A glutamate on a helix of the target, a helix-turn-helix domain protein from Mucisphaera calidilacus, places a negative charge beside a patch of largely hydrophobic side chains. The binder facing this surface is a nanobody. All structures and outcomes here are computed predictions, and none has been checked by experiment.

Target sequence: MSLAQWASGVTMSAADGRERFPVPRQIVTELDLNEFLAVAEDLTTRRHLNANLRRYLSTISILIVEYQQREGYLSKHTATGVEALKLLKQSNHLTQQDLAEILQTSRSNVGRILTQKGRITADHARRLADHFQLRADLFLE

Starting nanobody sequence: DVQLQESGGGLVQAGGSLRLSCAASGSILGFFLVGWWRQAPGKEREFVARIILGTKKALADSVKGRFTISIDSAENTLALQMNRLKPEDTAVYYCFAVKYDLYWGQGTQVTVSS

In silico complex, binder last:
């Protein structure tokens, strides 16, 4: 976070005067997401949005969608950590050997994990999180 | 080229129920925020309910306890279950969804007779 973002928000004209809103920025954490979701909630429940507020909503919506498509898709569409792993393997065109290198384990153990004959450990989840830049708990029960 | 299409509106007696649906070209699951607004004759649009996908729901105070908003996972549509309907609920109900912009459906008429 830059010093300018820390010291100020974005001031925009509204029907009842000027309001401050967070400076648009990349959403990296759940706290970032929650901040911009709260603003989107507010703006989408207003009866009237002037052009500036509509453009601001569009801007933060792009940021929210990009974050949620990466994190929310995996959270909503996978029932288990193994299914999240399978989806990531497929979407990134990874082999079982590639996963073995990421997890620091054998290809045979990767096969066991993918067929649910083995478990994703906390160390595996951490390595996956680091590699894919996702939360480790996506891979754990 | 987002298209939202509402269905399920109609005429119902006071105290009755209706279920509205909203389908999106592609899928309703492609939006992070979806919901319903309504507009009664001679009035401005008013918020009814919304879902932020993956997190939380909100309903207007005037419909809390009577209306339920949900995602139908089998059909991938947004639903609004309206119970104990009152004449005051008579309005055109609009689906809305937010992705890269705010999108609106064409609306579906709900008429509650006394």
């Amino acid at each position: 976070m830059s010093l300018a973002q820390w010291a100020s928000g974005v001031t925009m004209s509204a029907a009842d005067g000027r309001e401050r809103f967070p400076v648009p920025r990349q959403i990296v954490t759940e706290l970032d997401l929650n901040e911009f979701l709260a603003v989107a909630e507010d703006l989408t429940t207003r009866r009237h949005l002037n052009a500036n507020l509509r453009r601001y909503l569009s801007t933060i919506s792009i940021l929210i969608v990009e974050y949620q498509q990466r994190e929310g898709y995996l959270s909503k569409h996978t029932a288990t950590g193994v299914e999240a792993l399978k989806l990531l393997k497929q979407s990134n065109h990874l082999t079982q050997q590639d996963l073995a290198e990421i997890l620091q384990t054998s290809r045979s153990n990767v096969g066991r994990i993918l067929t649910q004959k083995g478990r994703i450990t906390a160390d595996h989840a951490r390595r996956l999180a680091d590699h894919f830049q996702l939360r480790a708990d996506l891979f754990l029960e | 080229d987002v298209q939202l299409q509402e269905s399920g509106g109609g005429l119902v007696q006071a105290g009755g129920s209706l279920r509205l649906s909203c389908a999106a070209s592609g899928s309703i699951l492609g939006f992070f925020l979806v919901g319903w607004w309504r507009q009664a004759p001679g009035k401005e649009r008013e918020f009814v309910a919304r879902i932020i996908l993956g997190t939380k729901k909100a309903l207007a105070d005037s419909v809390k306890g009577r209306f339920t908003i949900s995602i139908d996972s089998a059909e991938n549509t947004l639903a609004l279950q309206m119970n104990r309907l009152k004449p005051e609920d008579t309005a055109v109900y609009y689906c809305f969804a937010v992705k890269y912009d705010l999108y609106w459906g064409q609306g579906t008429q709900v008429t509650v007779s006394s």

Numbering runs sequentially along each chain, not by an antibody scheme. The glutamate is the target's Glu41, which forms salt bridges with Arg50 and Lys56 of the binder's CDR2. In CDR1, Phe32 lies against the target's Leu37, Ala40, Ser61, Ile64 and Val65. In CDR3, Lys99 and Tyr100 also reach that valine, while framework Trp37 covers target residues Thr45, Arg46 and Arg47. Each trial alters the best design so far, called the template, which is initially this nanobody.

Given F96Y in CDR3, the first variant is expected to equal the template in binding. Phe96 only grazes the target's Thr44, and tyrosine brushes Thr44 and Thr45 without its hydroxyl finding a partner. A salt bridge appears between binder Asp101 and target Arg54, to no evident benefit. The template is unchanged.

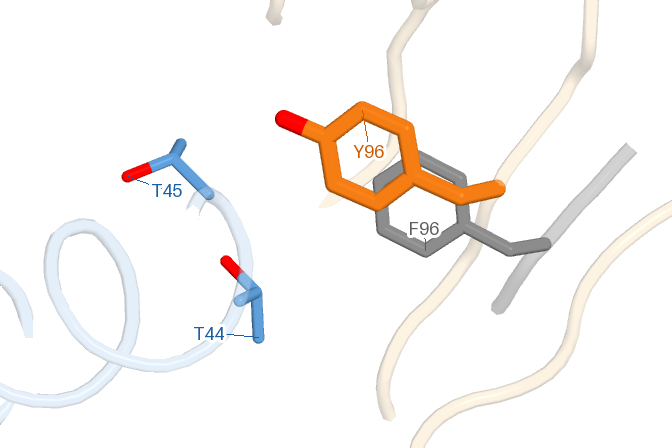
F96Y near target Thr44 and Thr45, with the old side chain gray, the new one orange and target residues blue. Each close-up shows one of several predicted models, with close polar atoms joined by dashes; a bond that most other predictions lack is treated as absent in the text.

All told, the L53A variant is predicted to bind no differently. This CDR2 leucine makes only slight contact with the target's Gln68; in a shifted pose, alanine skims Gln68 and Leu37. With little packing to lose, the smaller side chain seems to cost little. Leu53 stays.

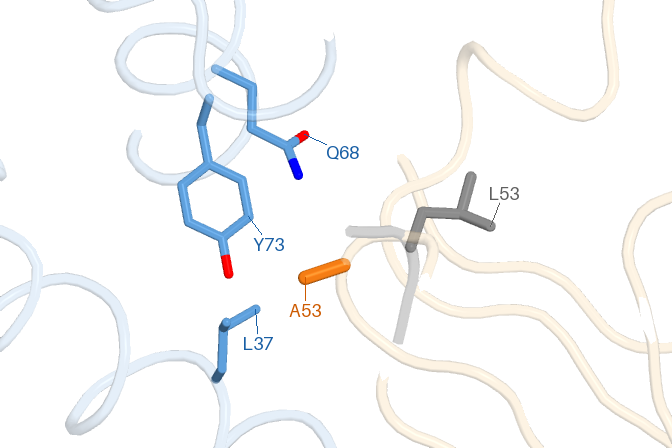
L53A near target Leu37, Gln68 and Tyr73, with the old binder laid onto the new pose.

The predicted affinity of the K56I variant comes out behind the template's. Isoleucine cannot replace the salt bridge from Lys56 to the target's Glu41, and the variant has no reliable pose. A branched, greasy side chain is probably ill suited beside the carboxylate, so lysine remains.

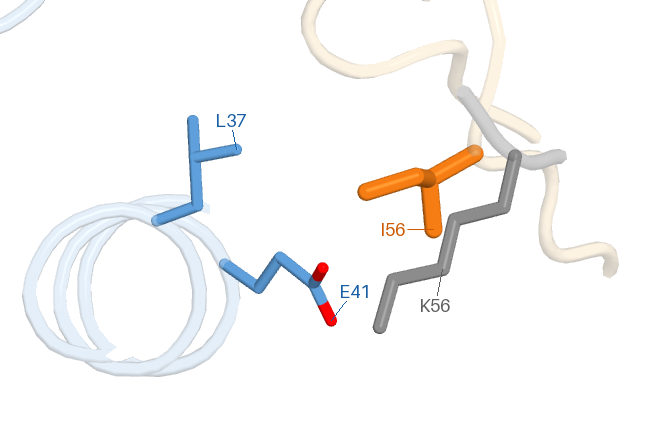
K56I near target Leu37 and Glu41, with the variant laid onto the template's pose.

With F32V, the nanobody is expected to fall short of the template. The phenylalanine ring spans the target patch from Leu37 to Val65, whereas the valine variant finds no dependable placement. Valine is also hydrophobic but presumably too short to bridge these helices. The swap is dropped.

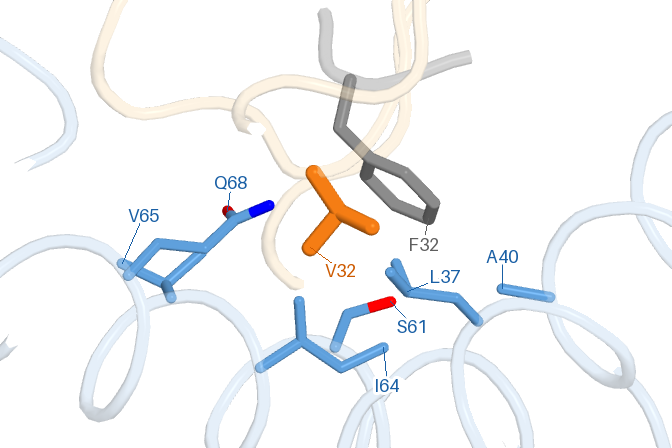
F32V among target Leu37, Ala40, Ser61, Ile64, Val65 and Gln68.

A variant combining F32I, L53W and Y100F is predicted to bind more weakly. It replaces the ring on the hydrophobic patch, enlarges a marginal contact with target Gln68, and removes the hydroxyl from a tyrosine lying on target Ile62 and Val65. No convincing pose results. Losing the ring at 32 would fit the valine result, but the three effects cannot be separated, and no swap is kept.

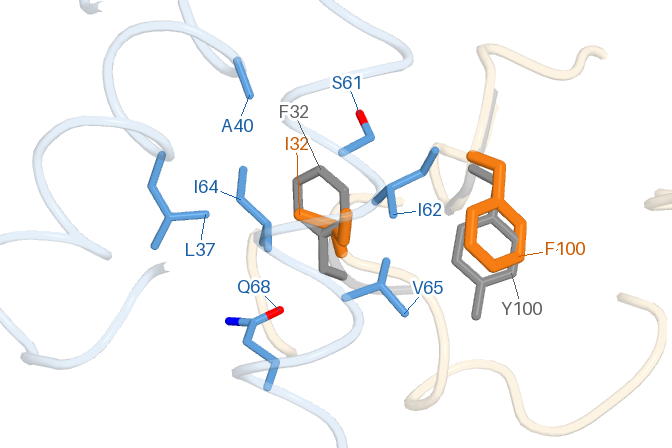
F32I and Y100F near target Leu37, Ser61, Ile62 and Val65, with the variant laid onto the template's pose.

For L29Y in CDR1, computed affinity comes out even. Neither side chain holds a stable contact with the target. As the pose moves, binder Phe96 gains packing on target Thr44 and binder Ile52 loses it on target Leu37, changes that may cancel. Leu29 remains.

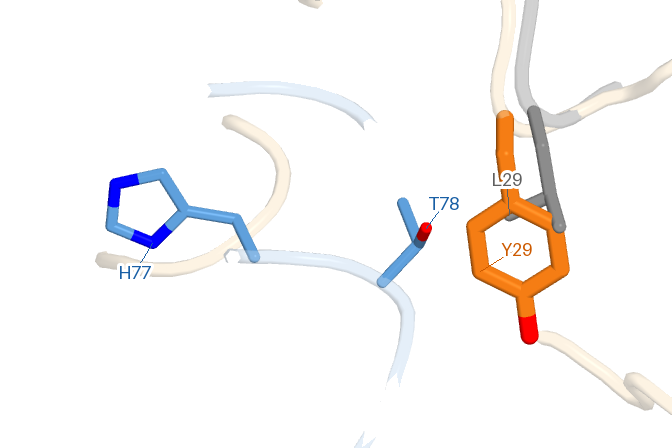
L29Y near target His77 and Thr78.

Given A58K in CDR2, the variant is expected to surpass the template. Alanine has no lasting contact, but lysine is long enough to form a salt bridge with the target's Glu41, the likely source of the gain. The pose adjusts: binder Arg45 hydrogen-bonds to the backbone of target Arg47 and binder Leu53 settles on target Leu37, while the binder's Arg50 and Lys99 lose some packing. This variant becomes the template.

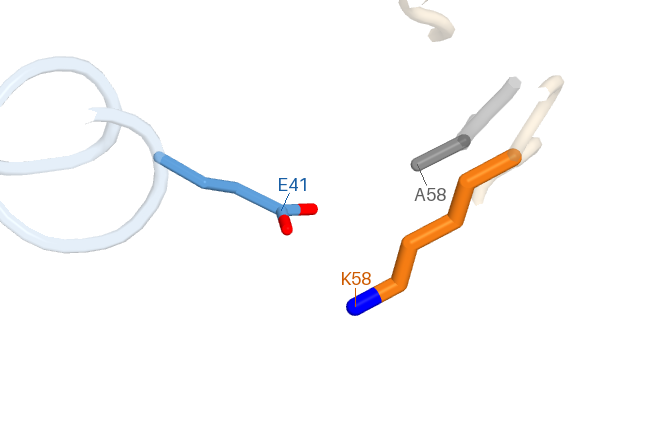
A58K beside target Glu41.

The K99H variant, in turn, is predicted to bind more strongly. In the template, Lys99 merely brushes the target's Ser61, Ile62 and Val65; histidine rests against Val65, perhaps because a compact ring offers a better surface than a flexible chain. In the altered pose, binder Leu33 meets target Ala40, though the hydrogen bond from binder Arg45 is lost. His99 is carried forward.

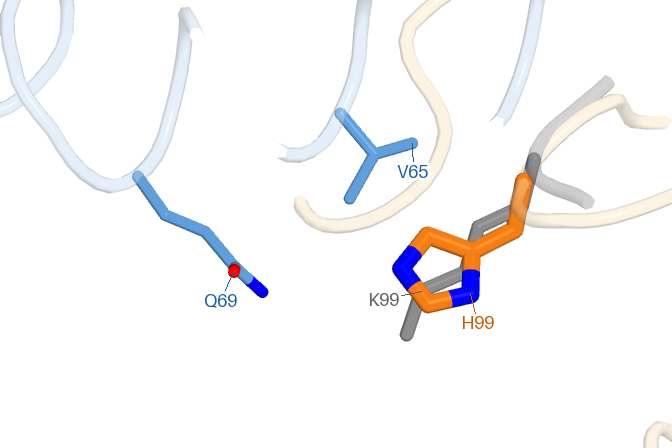
K99H near target Val65 and Gln69.

The predicted affinity of the H99L variant comes out far behind. Leucine might seem a natural partner for the target's Val65, yet histidine's contact gives way to an uncertain pose. Since lysine and histidine both do better, this position may need some polarity, although the contacts do not establish why. Histidine stays.

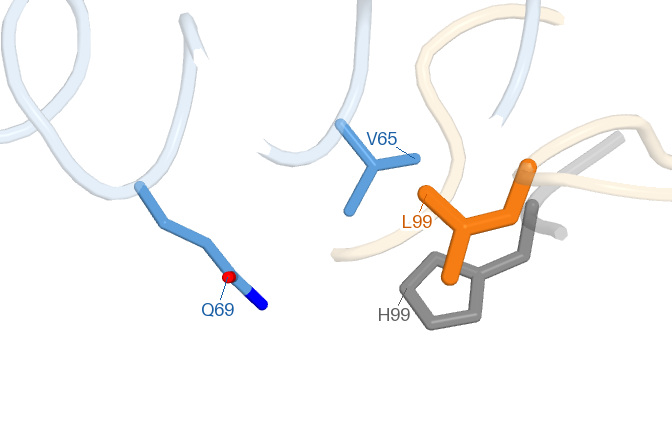
H99L near target Val65 and Gln69, with the variant laid onto the template's pose.

With K56R, the variant is expected to match the template. Lys56 has no persistent contact in the current pose, and arginine adds a hydrogen bond to the target's Asn34. Both are long and positive, which may matter more here than any single bond. Lysine is retained.

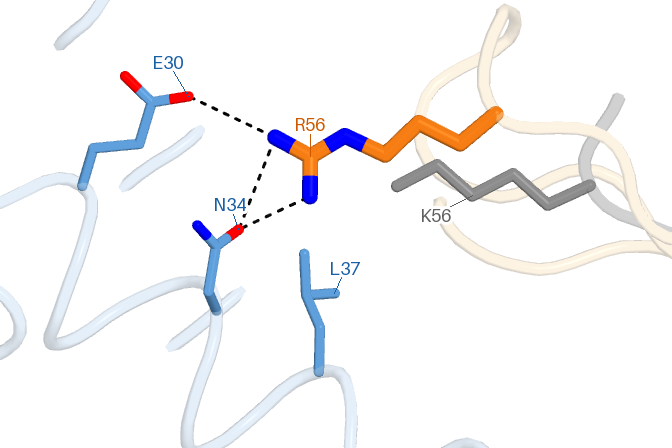
K56R near target Glu30, Asn34 and Leu37.

Overall, the L53N variant is predicted to bind no differently. Leucine's packing on the target's Leu37 and Gln68 is traded for an amide hydrogen bond to Gln68. The pose shifts, giving the binder's Phe31, Phe32 and Phe96 additional contacts. As with alanine, position 53 appears tolerant, and the template stands.

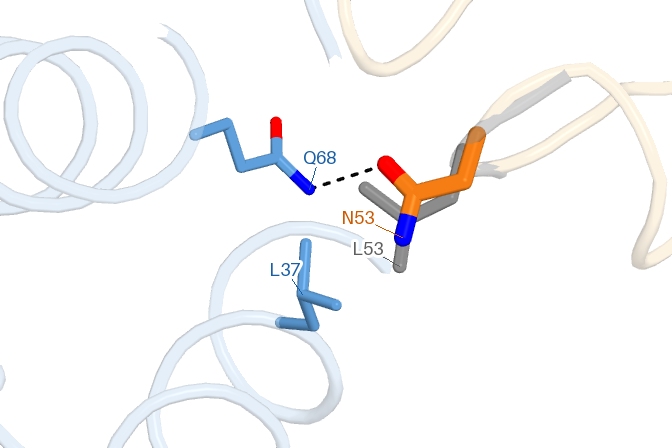
L53N near target Leu37 and Gln68, with the old binder laid onto the new pose.

With L33G, K58Q and D101S together, computed affinity comes out far behind. The swaps remove the side chain resting on target Ala40, the charge paired with target Glu41, and an aspartate that grazes target Ser58. The variant has no trustworthy pose. Glycine may also loosen CDR1, but no single swap can be blamed, and all are discarded.

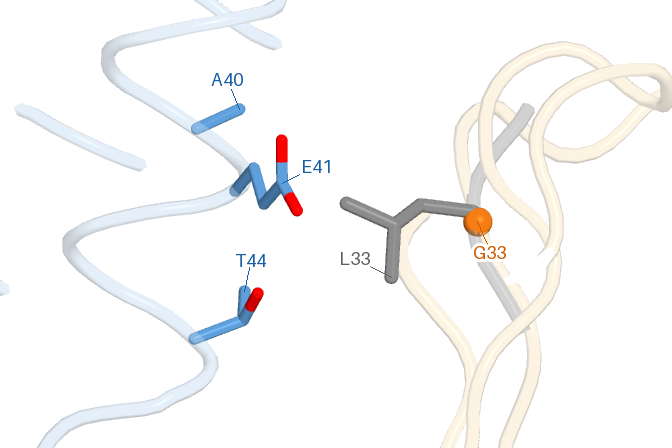
L33G near target Ala40, Glu41 and Thr44, with the variant laid onto the template's pose.

Given K58Q alone, the variant is expected to fall short of the template. The salt bridge to the target's Glu41 dwindles to a faint touch. Binder Arg50 gains hydrogen bonds to the target, but binder Leu33 and Trp37 lose contacts. With both glutamine and alanine trailing lysine, positive charge seems to be what counts, and Lys58 stays. The milder loss suggests that the other swaps in the preceding trial also contribute there.

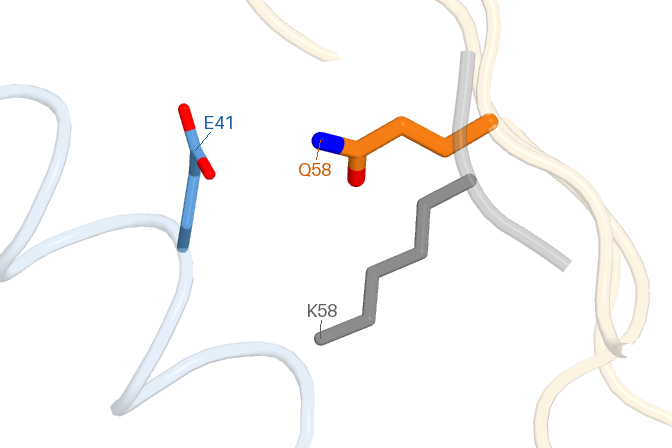
K58Q beside target Glu41.

All told, the T55D variant is predicted to bind more strongly. Neither residue at this CDR2 position keeps contact with the target, so local contacts do not explain the result. The effect may be indirect: the pose changes, bringing binder Tyr100 onto target Ala84 and binder Asp101 onto target Leu87. Asp55 joins the template.

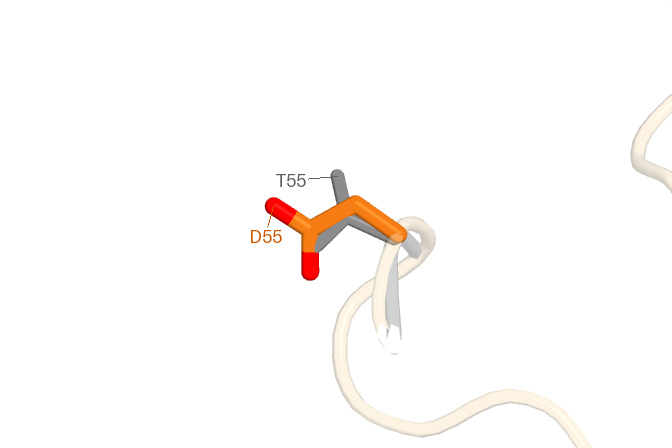
T55D, with the old binder laid onto the new pose and no target residue close enough to draw.

The predicted affinity of a variant carrying F32Y, R50L and G54K comes out ahead. Tyr32 preserves the ring's packing, which now includes target Leu74, and adds a hydrogen bond to target Ser61. Leu50 gives up arginine's salt bridge and only skims the target's Glu41, Thr44 and Thr45, while binder Lys58 now packs against that glutamate. Lys54 lies on target Tyr73, where glycine had no stable contact. Elsewhere, binder Leu29 gains a backbone hydrogen bond with target Ser75, and binder Asp101 replaces Tyr100 in bonding to target Ser58. Credit cannot be divided from this trial alone, and all three swaps are adopted.

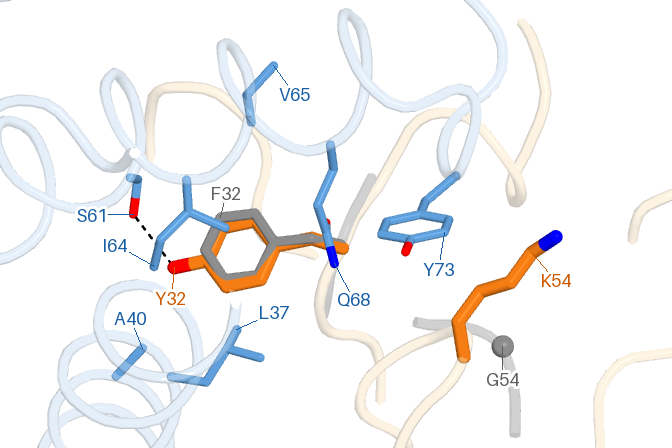
F32Y and G54K near target Leu37, Ala40, Ser61, Ile64, Val65, Gln68 and Tyr73.

Given L29M, the variant is expected to equal the template. The backbone hydrogen bond to the target's Ser75 gives way to light contact with Leu74 and Ser75. Like the tyrosine result, this suggests that side-chain identity matters little here. Leucine is kept.

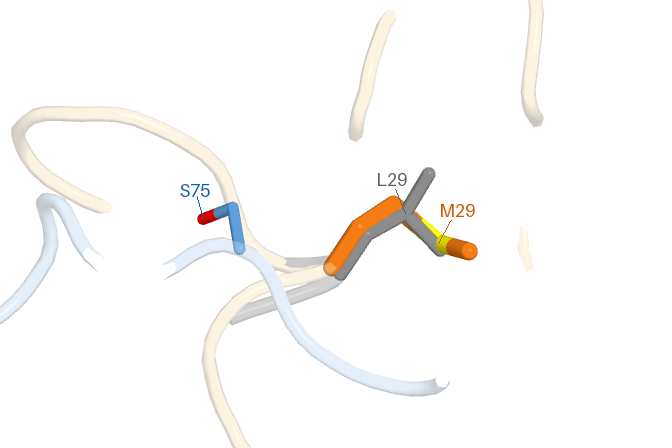
L29M beside target Ser75.

The Y32F variant is predicted to bind no differently. Phenylalanine covers the same target patch without the hydrogen bond to Ser61, and binder Tyr100 takes back the bond to target Ser58 from Asp101. The hydroxyl thus seems dispensable, pointing to R50L, G54K or both as the source of the earlier gain. Tyr32 remains.

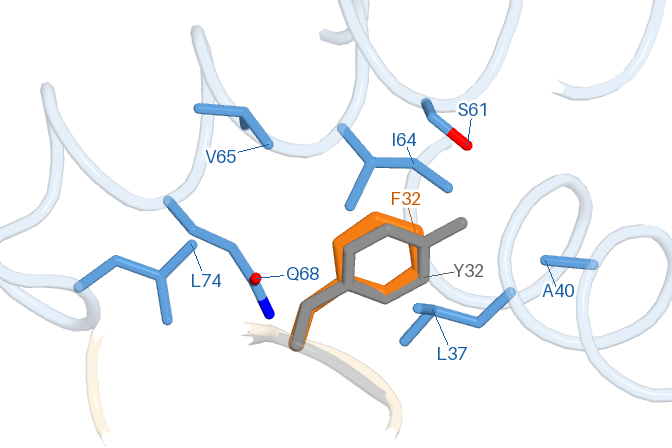
Y32F among target Leu37, Ala40, Ser61, Ile64, Val65, Gln68 and Leu74.

The best design therefore carries F32Y, R50L, G54K, T55D, A58K and K99H. It has a confidently modelled interface and is predicted to bind far better than the starting nanobody.

Final nanobody sequence: DVQLQESGGGLVQAGGSLRLSCAASGSILGFYLVGWWRQAPGKEREFVALIILKDKKKLADSVKGRFTISIDSAENTLALQMNRLKPEDTAVYYCFAVHYDLYWGQGTQVTVSS

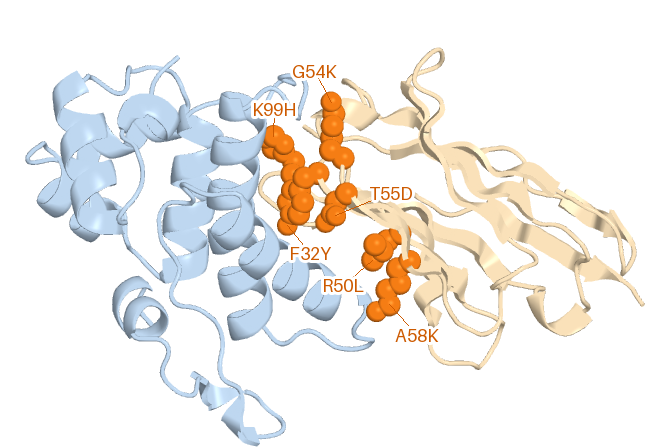
The whole final complex, with the target pale blue, the binder pale orange and side chains that differ from the start as orange spheres.

For this target, the predictions favor an aromatic ring at binder position 32, either phenylalanine or tyrosine, over the patch around target Leu37, Ile64 and Val65. They favor lysine at 58 paired with target Glu41, lysine or arginine at 56, and histidine at 99 against target Val65. Aspartate at 55 helps, apparently indirectly, while Leu50 and Lys54 are supported only in combination. Binder Tyr100, spread across target Ile62, Val65, Ala84 and Leu87, and Trp37, against target residues 44 to 47, supply broad contacts, though neither is varied alone. Binder positions 29, 53 and 96 tolerate the swaps tried. The predictions argue against a small aliphatic side chain at 32, removing the positive charge at 56 or 58, and leucine at 99.